The target is a putative lipoprotein from Imperialibacter.

Target sequence: MKNVFWSLGGLFFISLFGCSNKEEIPVGVVEPQRMISILTDIHQLETEVASLKLTYDSSTALYKQQQQLLFDKHNVSDSVYTHSFEYYLEHVEMLDKIYAAVVDSLSVRRNMGPRKEPEESGESL

Starting nanobody, numbered sequentially along the chain: QVQLVESGGGVVQPGRSLRLSCAASGFTSSIGAMGWYRQAPGKQRELVASIFIVSDITNYADSVKGRFTISRDNSKNTMYLQMNSLKPEDTAVYYCAKSFFLFLGDGGAYWGQGTQVTVSS

Computed backbone of the complex, before any changes:
């Protein structure tokens, strides 16, 4: 039993293992990269529904129906999504980074303009 | 720390005007909507007006259309509600909210403390 192994292993492993830059995400919370993808689609859907110029109640009903299809596409439940978003609301620095990426994704689509295809994400820009 | 601070409430006579302000800080996201909600005594909170941050599309409750105007100043991260032709039924606590969503306002929002608006002769 050597004191050198004990002191070197304990100190340096902890320091080197400190490269866990990503914040620990609780079990049941959607990871930031998946949240970015989900939220980009959500905000695109909201823009599309708003463009229909329905009443607020009709827009809300249509949005809720379409949001469920969006959750199915991303393989996420409403409750897991809602819990995850509430988590990020309490961690505003992470939420700001997520939304910076969402805004960039939406701004690229707006500036480039979708082609006349039914699905805006189907073209290779 | 996220903060929304309302100002500009007060007591006014019917037919007069008020301008509410909401200063937001503690976040940098510019997506979703900002809005004004109000709650009269014994009633549920209701949406008064909202503005979509990216597109500037506005929405109004039927009871305030033509009288109230929502606007914002991006450079100051501030939202306004111009309230003209005030009526006694406009009496309420007015709340500013920043929502990340257009249609699901209860979830995913930050709220201010509220400002009292009283319309009485």
């Amino acid at each position: 039993m050597k004191n050198v192994f004990w002191s070197l292993g304990g100190l340096f492993f902890i320091s080197l293992f400190g490269c866990s830059n990503k914040e620990e995400i609780p079990v049941g919370v959607v990871e930031p990269q998946r949240m970015i993808s989900i939220l980009t689609d959500i905000h695109q859907l909201e823009t599309e529904v708003a463009s229909l110029k329905l009443t607020y109640d009709s827009s809300t009903a249509l949005y809720k129906q379409q949001q469920q299809l969006l959750f199915d596409k991303h393989n996420v439940s409403d409750s897991v999504y809602t819990h995850s978003f509430e988590y990020y609301l309490e961690h505003v620095e992470m939420l700001d980074k997520i939304y910076a990426a969402v805004v960039d994704s939406l701004s690229v689509r707006r500036n480039m303009g979708p082609r006349k295809e039914p699905e805006e994400s189907g073209e290779s820009l | 720390q996220v903060q929304l601070v309302e100002s500009g409430g007060g007591v006014v006579q019917p037919g007069r005007s008020l301008r509410l302000s909401c200063a937001a800080s503690g976040f940098t996201s510019s997506i979703g909507a900002m809005g004004w909600y109000r709650q009269a005594p014994g009633k549920q909170r209701e949406l008064v007006a909202s503005i979509f941050i990216v597109s500037d599309i506005t929405n109004y409750a039927d009871s305030v259309k033509g009288r109230f105007t929502i606007s914002r100043d991006n450079s100051k991260n501030t939202m306004y509600l111009q309230m003209n032709s005030l009526k006694p039924e406009d009496t309420a606590v007015y709340y500013c909210a920043k929502s990340f969503f257009l249609f699901l306002g209860d979830g995913g929002a930050y709220w201010g403390q509220g400002t009292q608006v009283t319309v009485s002769s």

All structures and binding outcomes here were computed predictions, not experimental measurements.

The first variant changed the nanobody's glycine 26 to isoleucine, glycine 108 to methionine and tyrosine 110 to alanine. The glycines had only grazed the target, while Tyr110 in CDR3 lay against target Leu89 and hydrogen-bonded to its backbone. The combination was predicted to impair binding. Met108 reached target Thr82 and Phe85, but Ile26 and Ala110 made no lasting contact and CDR1 loosened. Losing the tyrosine may have outweighed the gain.

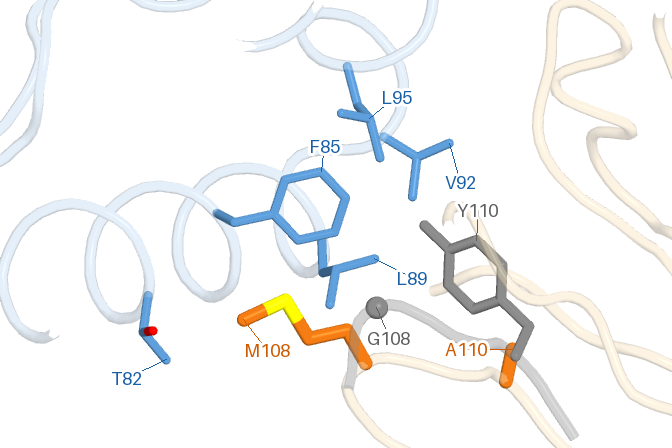
Glycine 108 to methionine and tyrosine 110 to alanine, with old side chains gray, new ones orange and target residues, including Phe85 and Leu89, blue. Here and below, any dashes link polar atoms that lie close in one sampled model; some don't hold up in repeat predictions, and the text doesn't count them.

With the starting design still the template, serine 55, a CDR2 residue without a steady partner, went to leucine. This was expected to reduce affinity sharply. The nanobody could no longer be placed reliably, which the serine's contacts did not explain.

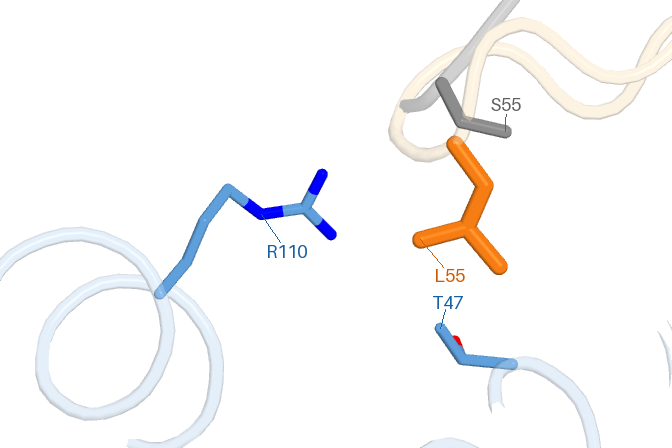
Serine 55 to leucine, overlaid on the template's pose near target Thr47 and Arg110.

Phenylalanine 100 to tyrosine altered a CDR3 ring nestled among target Phe85, Leu89, Leu95 and Tyr99. The swap was predicted to improve binding, and this variant became the template. The ring kept the same neighbours, so the contacts offered no clear cause, though a hydroxyl may suit the edge of this hydrophobic patch.

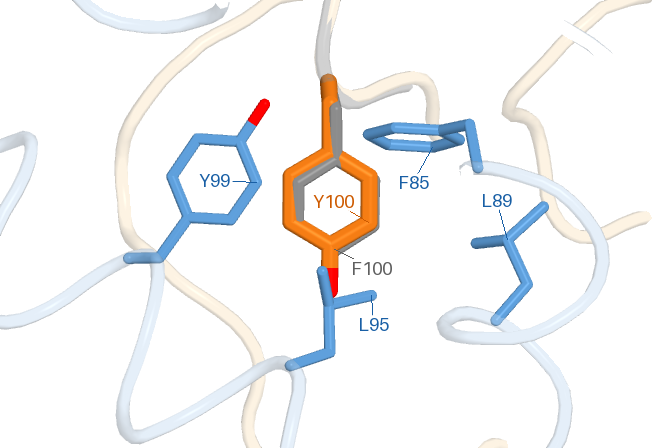
Phenylalanine 100 to tyrosine among target Phe85, Leu89, Leu95 and Tyr99.

Next came serine 29 to valine with leucine 102 to isoleucine. Ser29 in CDR1 touched target Tyr99, while Leu102 rested on target Glu46 and made backbone hydrogen bonds to it and to Tyr56. Together the swaps were expected to reduce affinity. Val29 and Ile102 kept these contacts except the bond to Tyr56, perhaps reflecting a small change in loop shape.

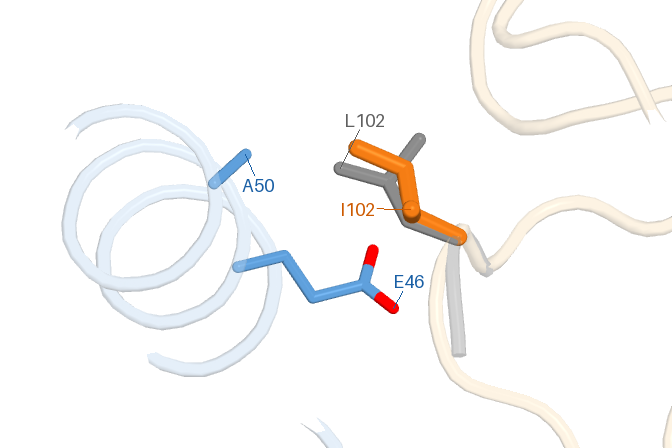
Leucine 102 to isoleucine beside target Glu46 and Ala50.

Leucine 104 to aspartate replaced a CDR3 side chain lying against target Tyr63 and Lys64. Binding was predicted to be severely impaired. Asp104 only brushed target Tyr56 and Lys64, and the nanobody shifted, drawing its Tyr100 away from target Leu95 and Tyr99. A short carboxylate probably could not replace leucine's nonpolar packing, even near a lysine.

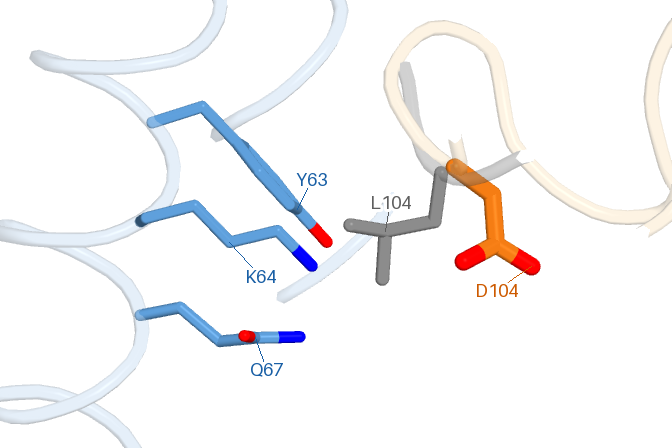
Leucine 104 to aspartate near target Tyr63, Lys64 and Gln67.

Phenylalanine 101 to serine was paired with tyrosine 110 to valine. Phe101 filled a pocket formed by target Leu39, Ile42, His43, Glu46 and Phe85, while Tyr110 held target Leu89. The pair was expected to reduce affinity greatly. No dependable binding mode emerged, plausibly because two aromatic anchors had gone at once.

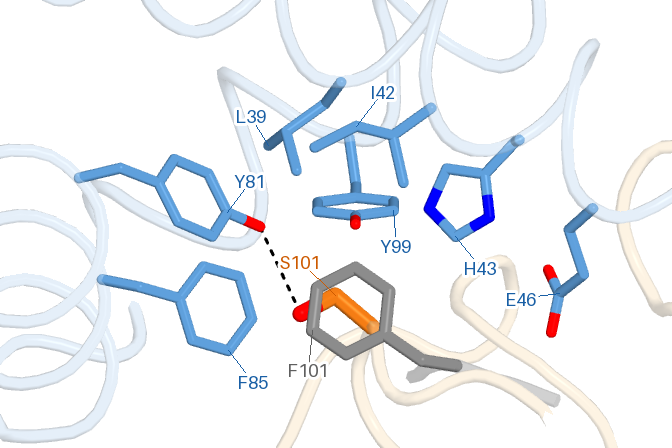
Phenylalanine 101 to serine amid target Leu39, Ile42, His43 and Phe85.

Another variant took leucine 104 to isoleucine and tyrosine 110 to proline, the former touching target Tyr63 and Lys64, the latter Leu89. It was predicted to impair binding badly, and its position on the target was uncertain. Proline removes the ring and constrains the backbone, although isoleucine's branching could also have contributed.

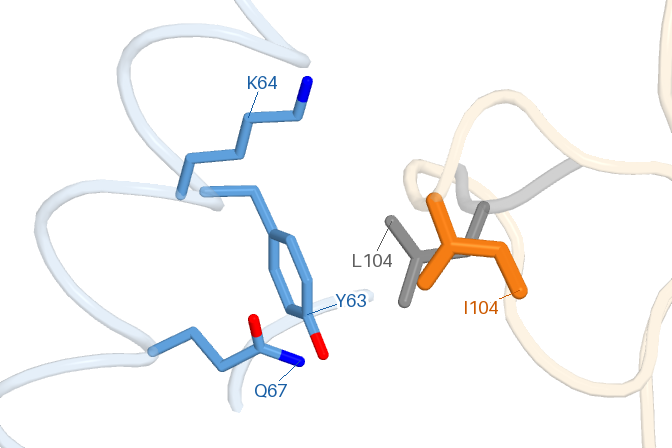
Leucine 104 to isoleucine alongside target Tyr63, Lys64 and Gln67.

Phenylalanine 101 to asparagine, in the pocket, came with alanine 109 to isoleucine, at a position skimming target Leu89. A steep reduction in affinity was expected. The complex could not be modelled with confidence. A polar amide would probably suit the largely hydrophobic pocket poorly, and extra bulk at 109 may have crowded the loop.

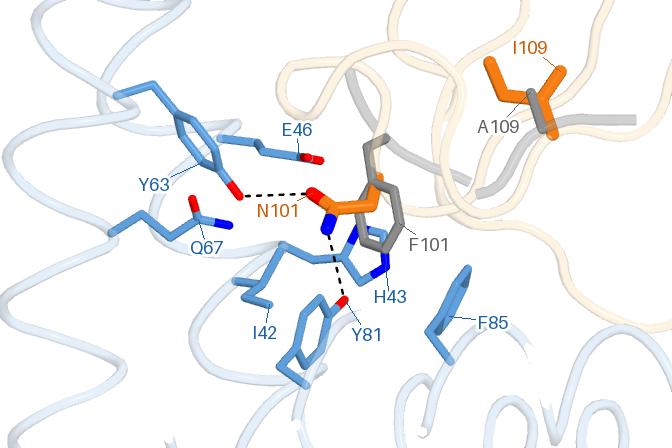
Phenylalanine 101 to asparagine and alanine 109 to isoleucine, with target Ile42, His43, Tyr63 and Phe85.

Serine 50 to arginine was tried with leucine 102 to asparagine. Ser50 in CDR2 scarcely reached target Tyr56, while Leu102 bonded through its backbone to target Glu46 and Tyr56. These swaps were predicted to impair binding heavily, and no convincing placement remained. Arginine may have been too large, or asparagine may have unsettled the bonded backbone.

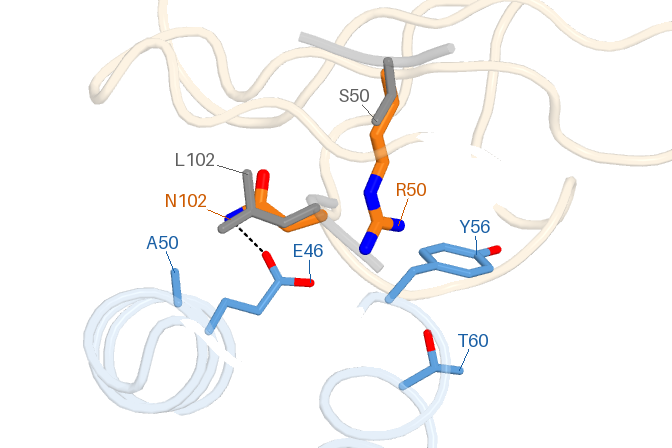
Leucine 102 to asparagine and serine 50 to arginine near target Glu46, Ala50 and Tyr56.

Phenylalanine 103 to methionine accompanied tyrosine 110 to arginine. Phe103 sat among target Val49, Ala50, Tyr56, Ser59, Thr60 and Tyr63, its backbone bonded to Glu46, and Tyr110 covered target Leu89. Affinity was expected to be much reduced. The variant found no reliable orientation, suggesting that a flexible chain could not replace at least one of these flat rings.

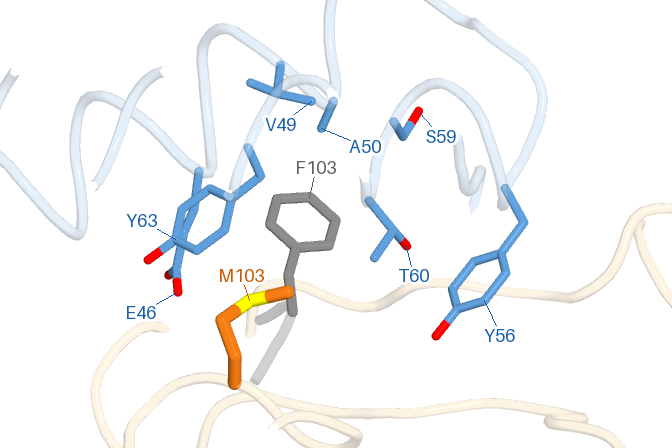
Phenylalanine 103 to methionine among target Val49, Tyr56 and Tyr63.

Three swaps then came together: serine 29 to phenylalanine, isoleucine 31 to asparagine and phenylalanine 103 to tryptophan. Both CDR1 residues touched target Tyr99, Ile31 also met target His43, and Phe103 occupied its pocket. The set was predicted to impair binding strongly. The nanobody moved, Phe29 lost steady contact and Asn31 retained only Tyr99. Trp103 kept the pocket but lost the backbone bond to target Glu46. Either its bulk or the altered CDR1 could have been responsible.

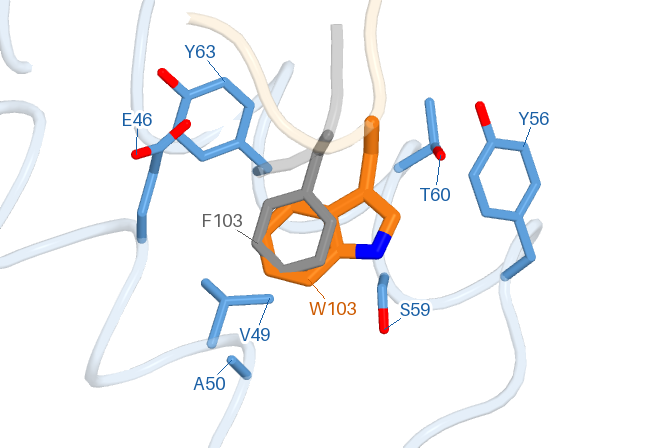
Phenylalanine 103 to tryptophan among target Glu46, Val49, Tyr56 and Tyr63.

Serine 29 to valine returned alongside glycine 108 to leucine. Ser29 touched target Tyr99, and Gly108 made only glancing contact with target Phe85 and Leu89. This variant was expected to enhance affinity and became the template. Val29 now met target Tyr99 and Ala100, while Leu108 leaned on Phe85. Either or both may have helped by burying more nonpolar surface.

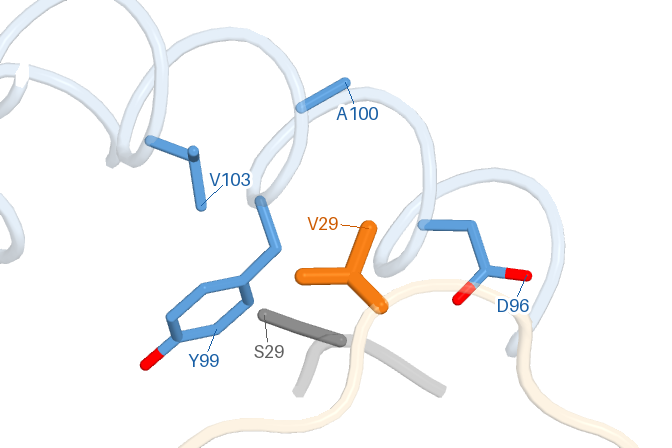
Serine 29 to valine beside target Tyr99 and Ala100.

The next variant combined valine 54 to glutamate, leucine 104 to methionine and glycine 105 to aspartate. Of these, only Leu104 steadily engaged the target in this template, through a backbone hydrogen bond to Tyr56. Binding was predicted to improve, and all three swaps were carried forward. Met104 kept the bond, Glu54 remained free and Asp105 formed a salt bridge with target Lys64. The charge pairing may have helped, but its share was not isolated.

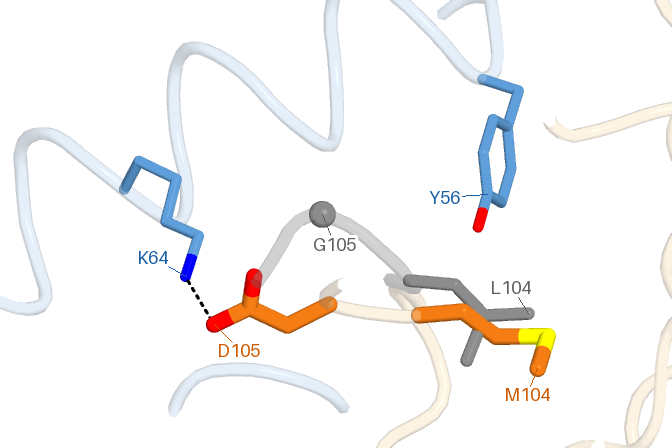
Leucine 104 to methionine and glycine 105 to aspartate with target Tyr56 and Lys64.

Phenylalanine 101 to valine changed only the residue in the pocket around target Leu39 and Ile42. It was expected to reduce affinity. Val101 retained just target Phe85, and neighbouring CDR3 residues lost contacts, although the nanobody's Thr28 and Tyr100 picked up target Asp96. Valine was presumably too short to fill the pocket, despite being hydrophobic.

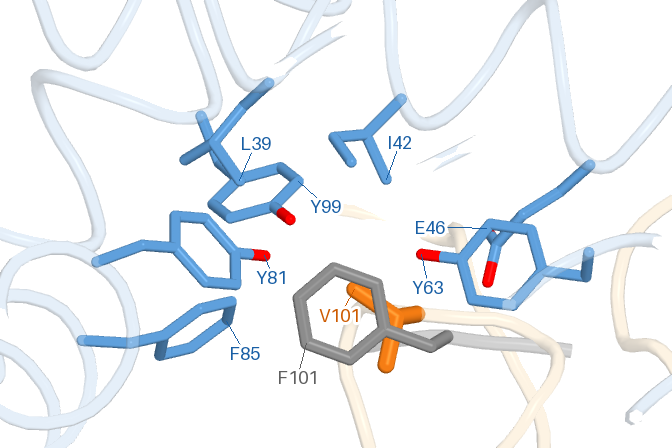
Phenylalanine 101 to valine amid target Leu39, Ile42 and Phe85.

Isoleucine 57 to aspartate altered a CDR2 residue with no lasting target contact. Predicted binding was essentially unchanged, and the template stayed. Asp57 also found no partner, so its charge probably faced solvent.

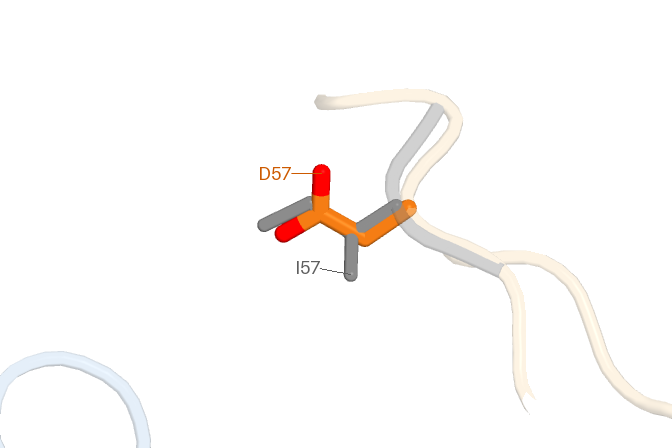
Isoleucine 57 to aspartate, with no target residue close enough to draw.

Leucine 102 to isoleucine was then tried alone, where leucine touched target Glu46 and bonded to it through the backbone. The swap was expected to leave affinity about the same and was not kept. Ile102 preserved those contacts and added a backbone bond to target Tyr56, while the nanobody's Phe103 lost target Ala50. A position working mainly through its backbone could apparently accept a similar side chain, at least in this template.

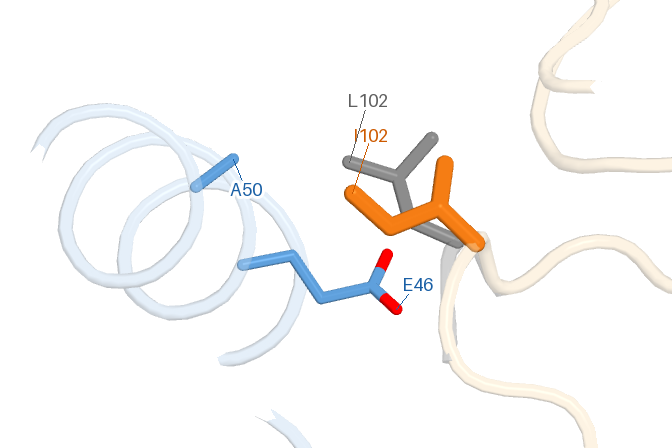
Leucine 102 to isoleucine next to target Glu46 and Ala50.

Isoleucine 57 to aspartate, away from the interface, reappeared with aspartate 105 to glycine, at the salt bridge to target Lys64. Little change in binding was predicted, so the template stood. Neither new residue held the target, but the nanobody's Asp106 took over the bridge and its Phe103 gained target Thr60. The neighbouring carboxylate probably compensated.

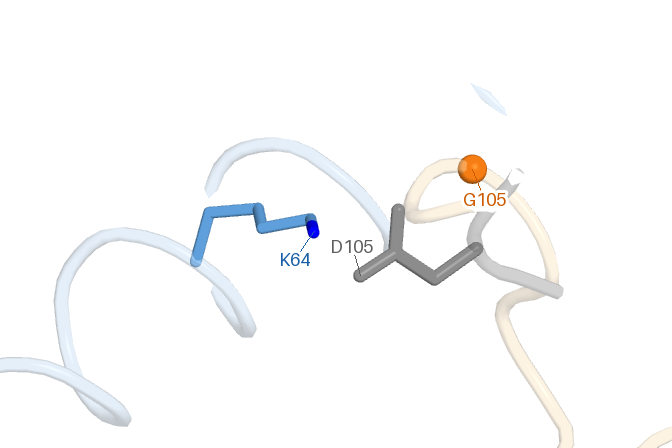
Aspartate 105 to glycine near target Lys64.

Phenylalanine 52 to glutamate was combined with leucine 108 to glycine. Phe52 in CDR2 rested against target Tyr56, and Leu108 against target Phe85. The variant was predicted to impair binding. Glu52 made no steady contact, Gly108 only grazed the surface, and the nanobody's Phe103 also lost target Tyr56. Thinner packing at either site could explain the result.

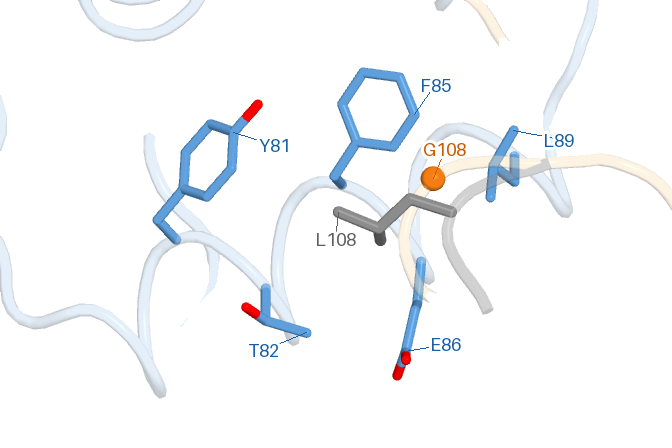
Leucine 108 to glycine near target Phe85 and Leu89.

The best design overall carried serine 29 to valine, valine 54 to glutamate, phenylalanine 100 to tyrosine, leucine 104 to methionine, glycine 105 to aspartate and glycine 108 to leucine. Together these were expected to enhance affinity greatly over the start, and the interface was modelled with confidence.

Final sequence: QVQLVESGGGVVQPGRSLRLSCAASGFTVSIGAMGWYRQAPGKQRELVASIFIESDITNYADSVKGRFTISRDNSKNTMYLQMNSLKPEDTAVYYCAKSYFLFMDDGLAYWGQGTQVTVSS

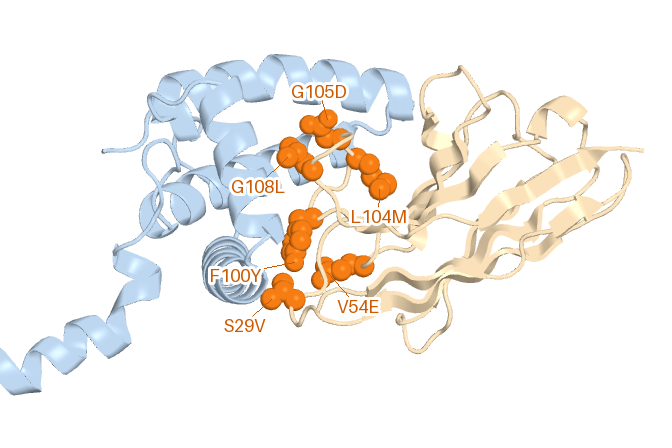
The final complex, with the target pale blue, the nanobody pale orange and side chains differing from the start as orange spheres.

Against this target, the predictions favored an aromatic CDR3 spread across the helices: Tyr100 against target Leu95 and Tyr99, Phe101 in the pocket by target Leu39 and Ile42, Phe103 between target Val49 and Tyr63, and Tyr110 on target Leu89. Single swaps supported the first two choices, whereas 103 and 110 were only changed alongside other positions. Backbone hydrogen bonds from nanobody residues 102 and 103 held target Glu46, with leucine or isoleucine acceptable at 102 in the final setting.

Around that core, the favored designs had nonpolar side chains at nanobody positions 29, 31, 52 and 108, leucine or methionine at 104, and an aspartate at 105 or 106 within reach of target Lys64. The predictions disfavored a smaller residue at 101, aspartate at 104, leucine at 55, and every combination that replaced Phe103 or Tyr110.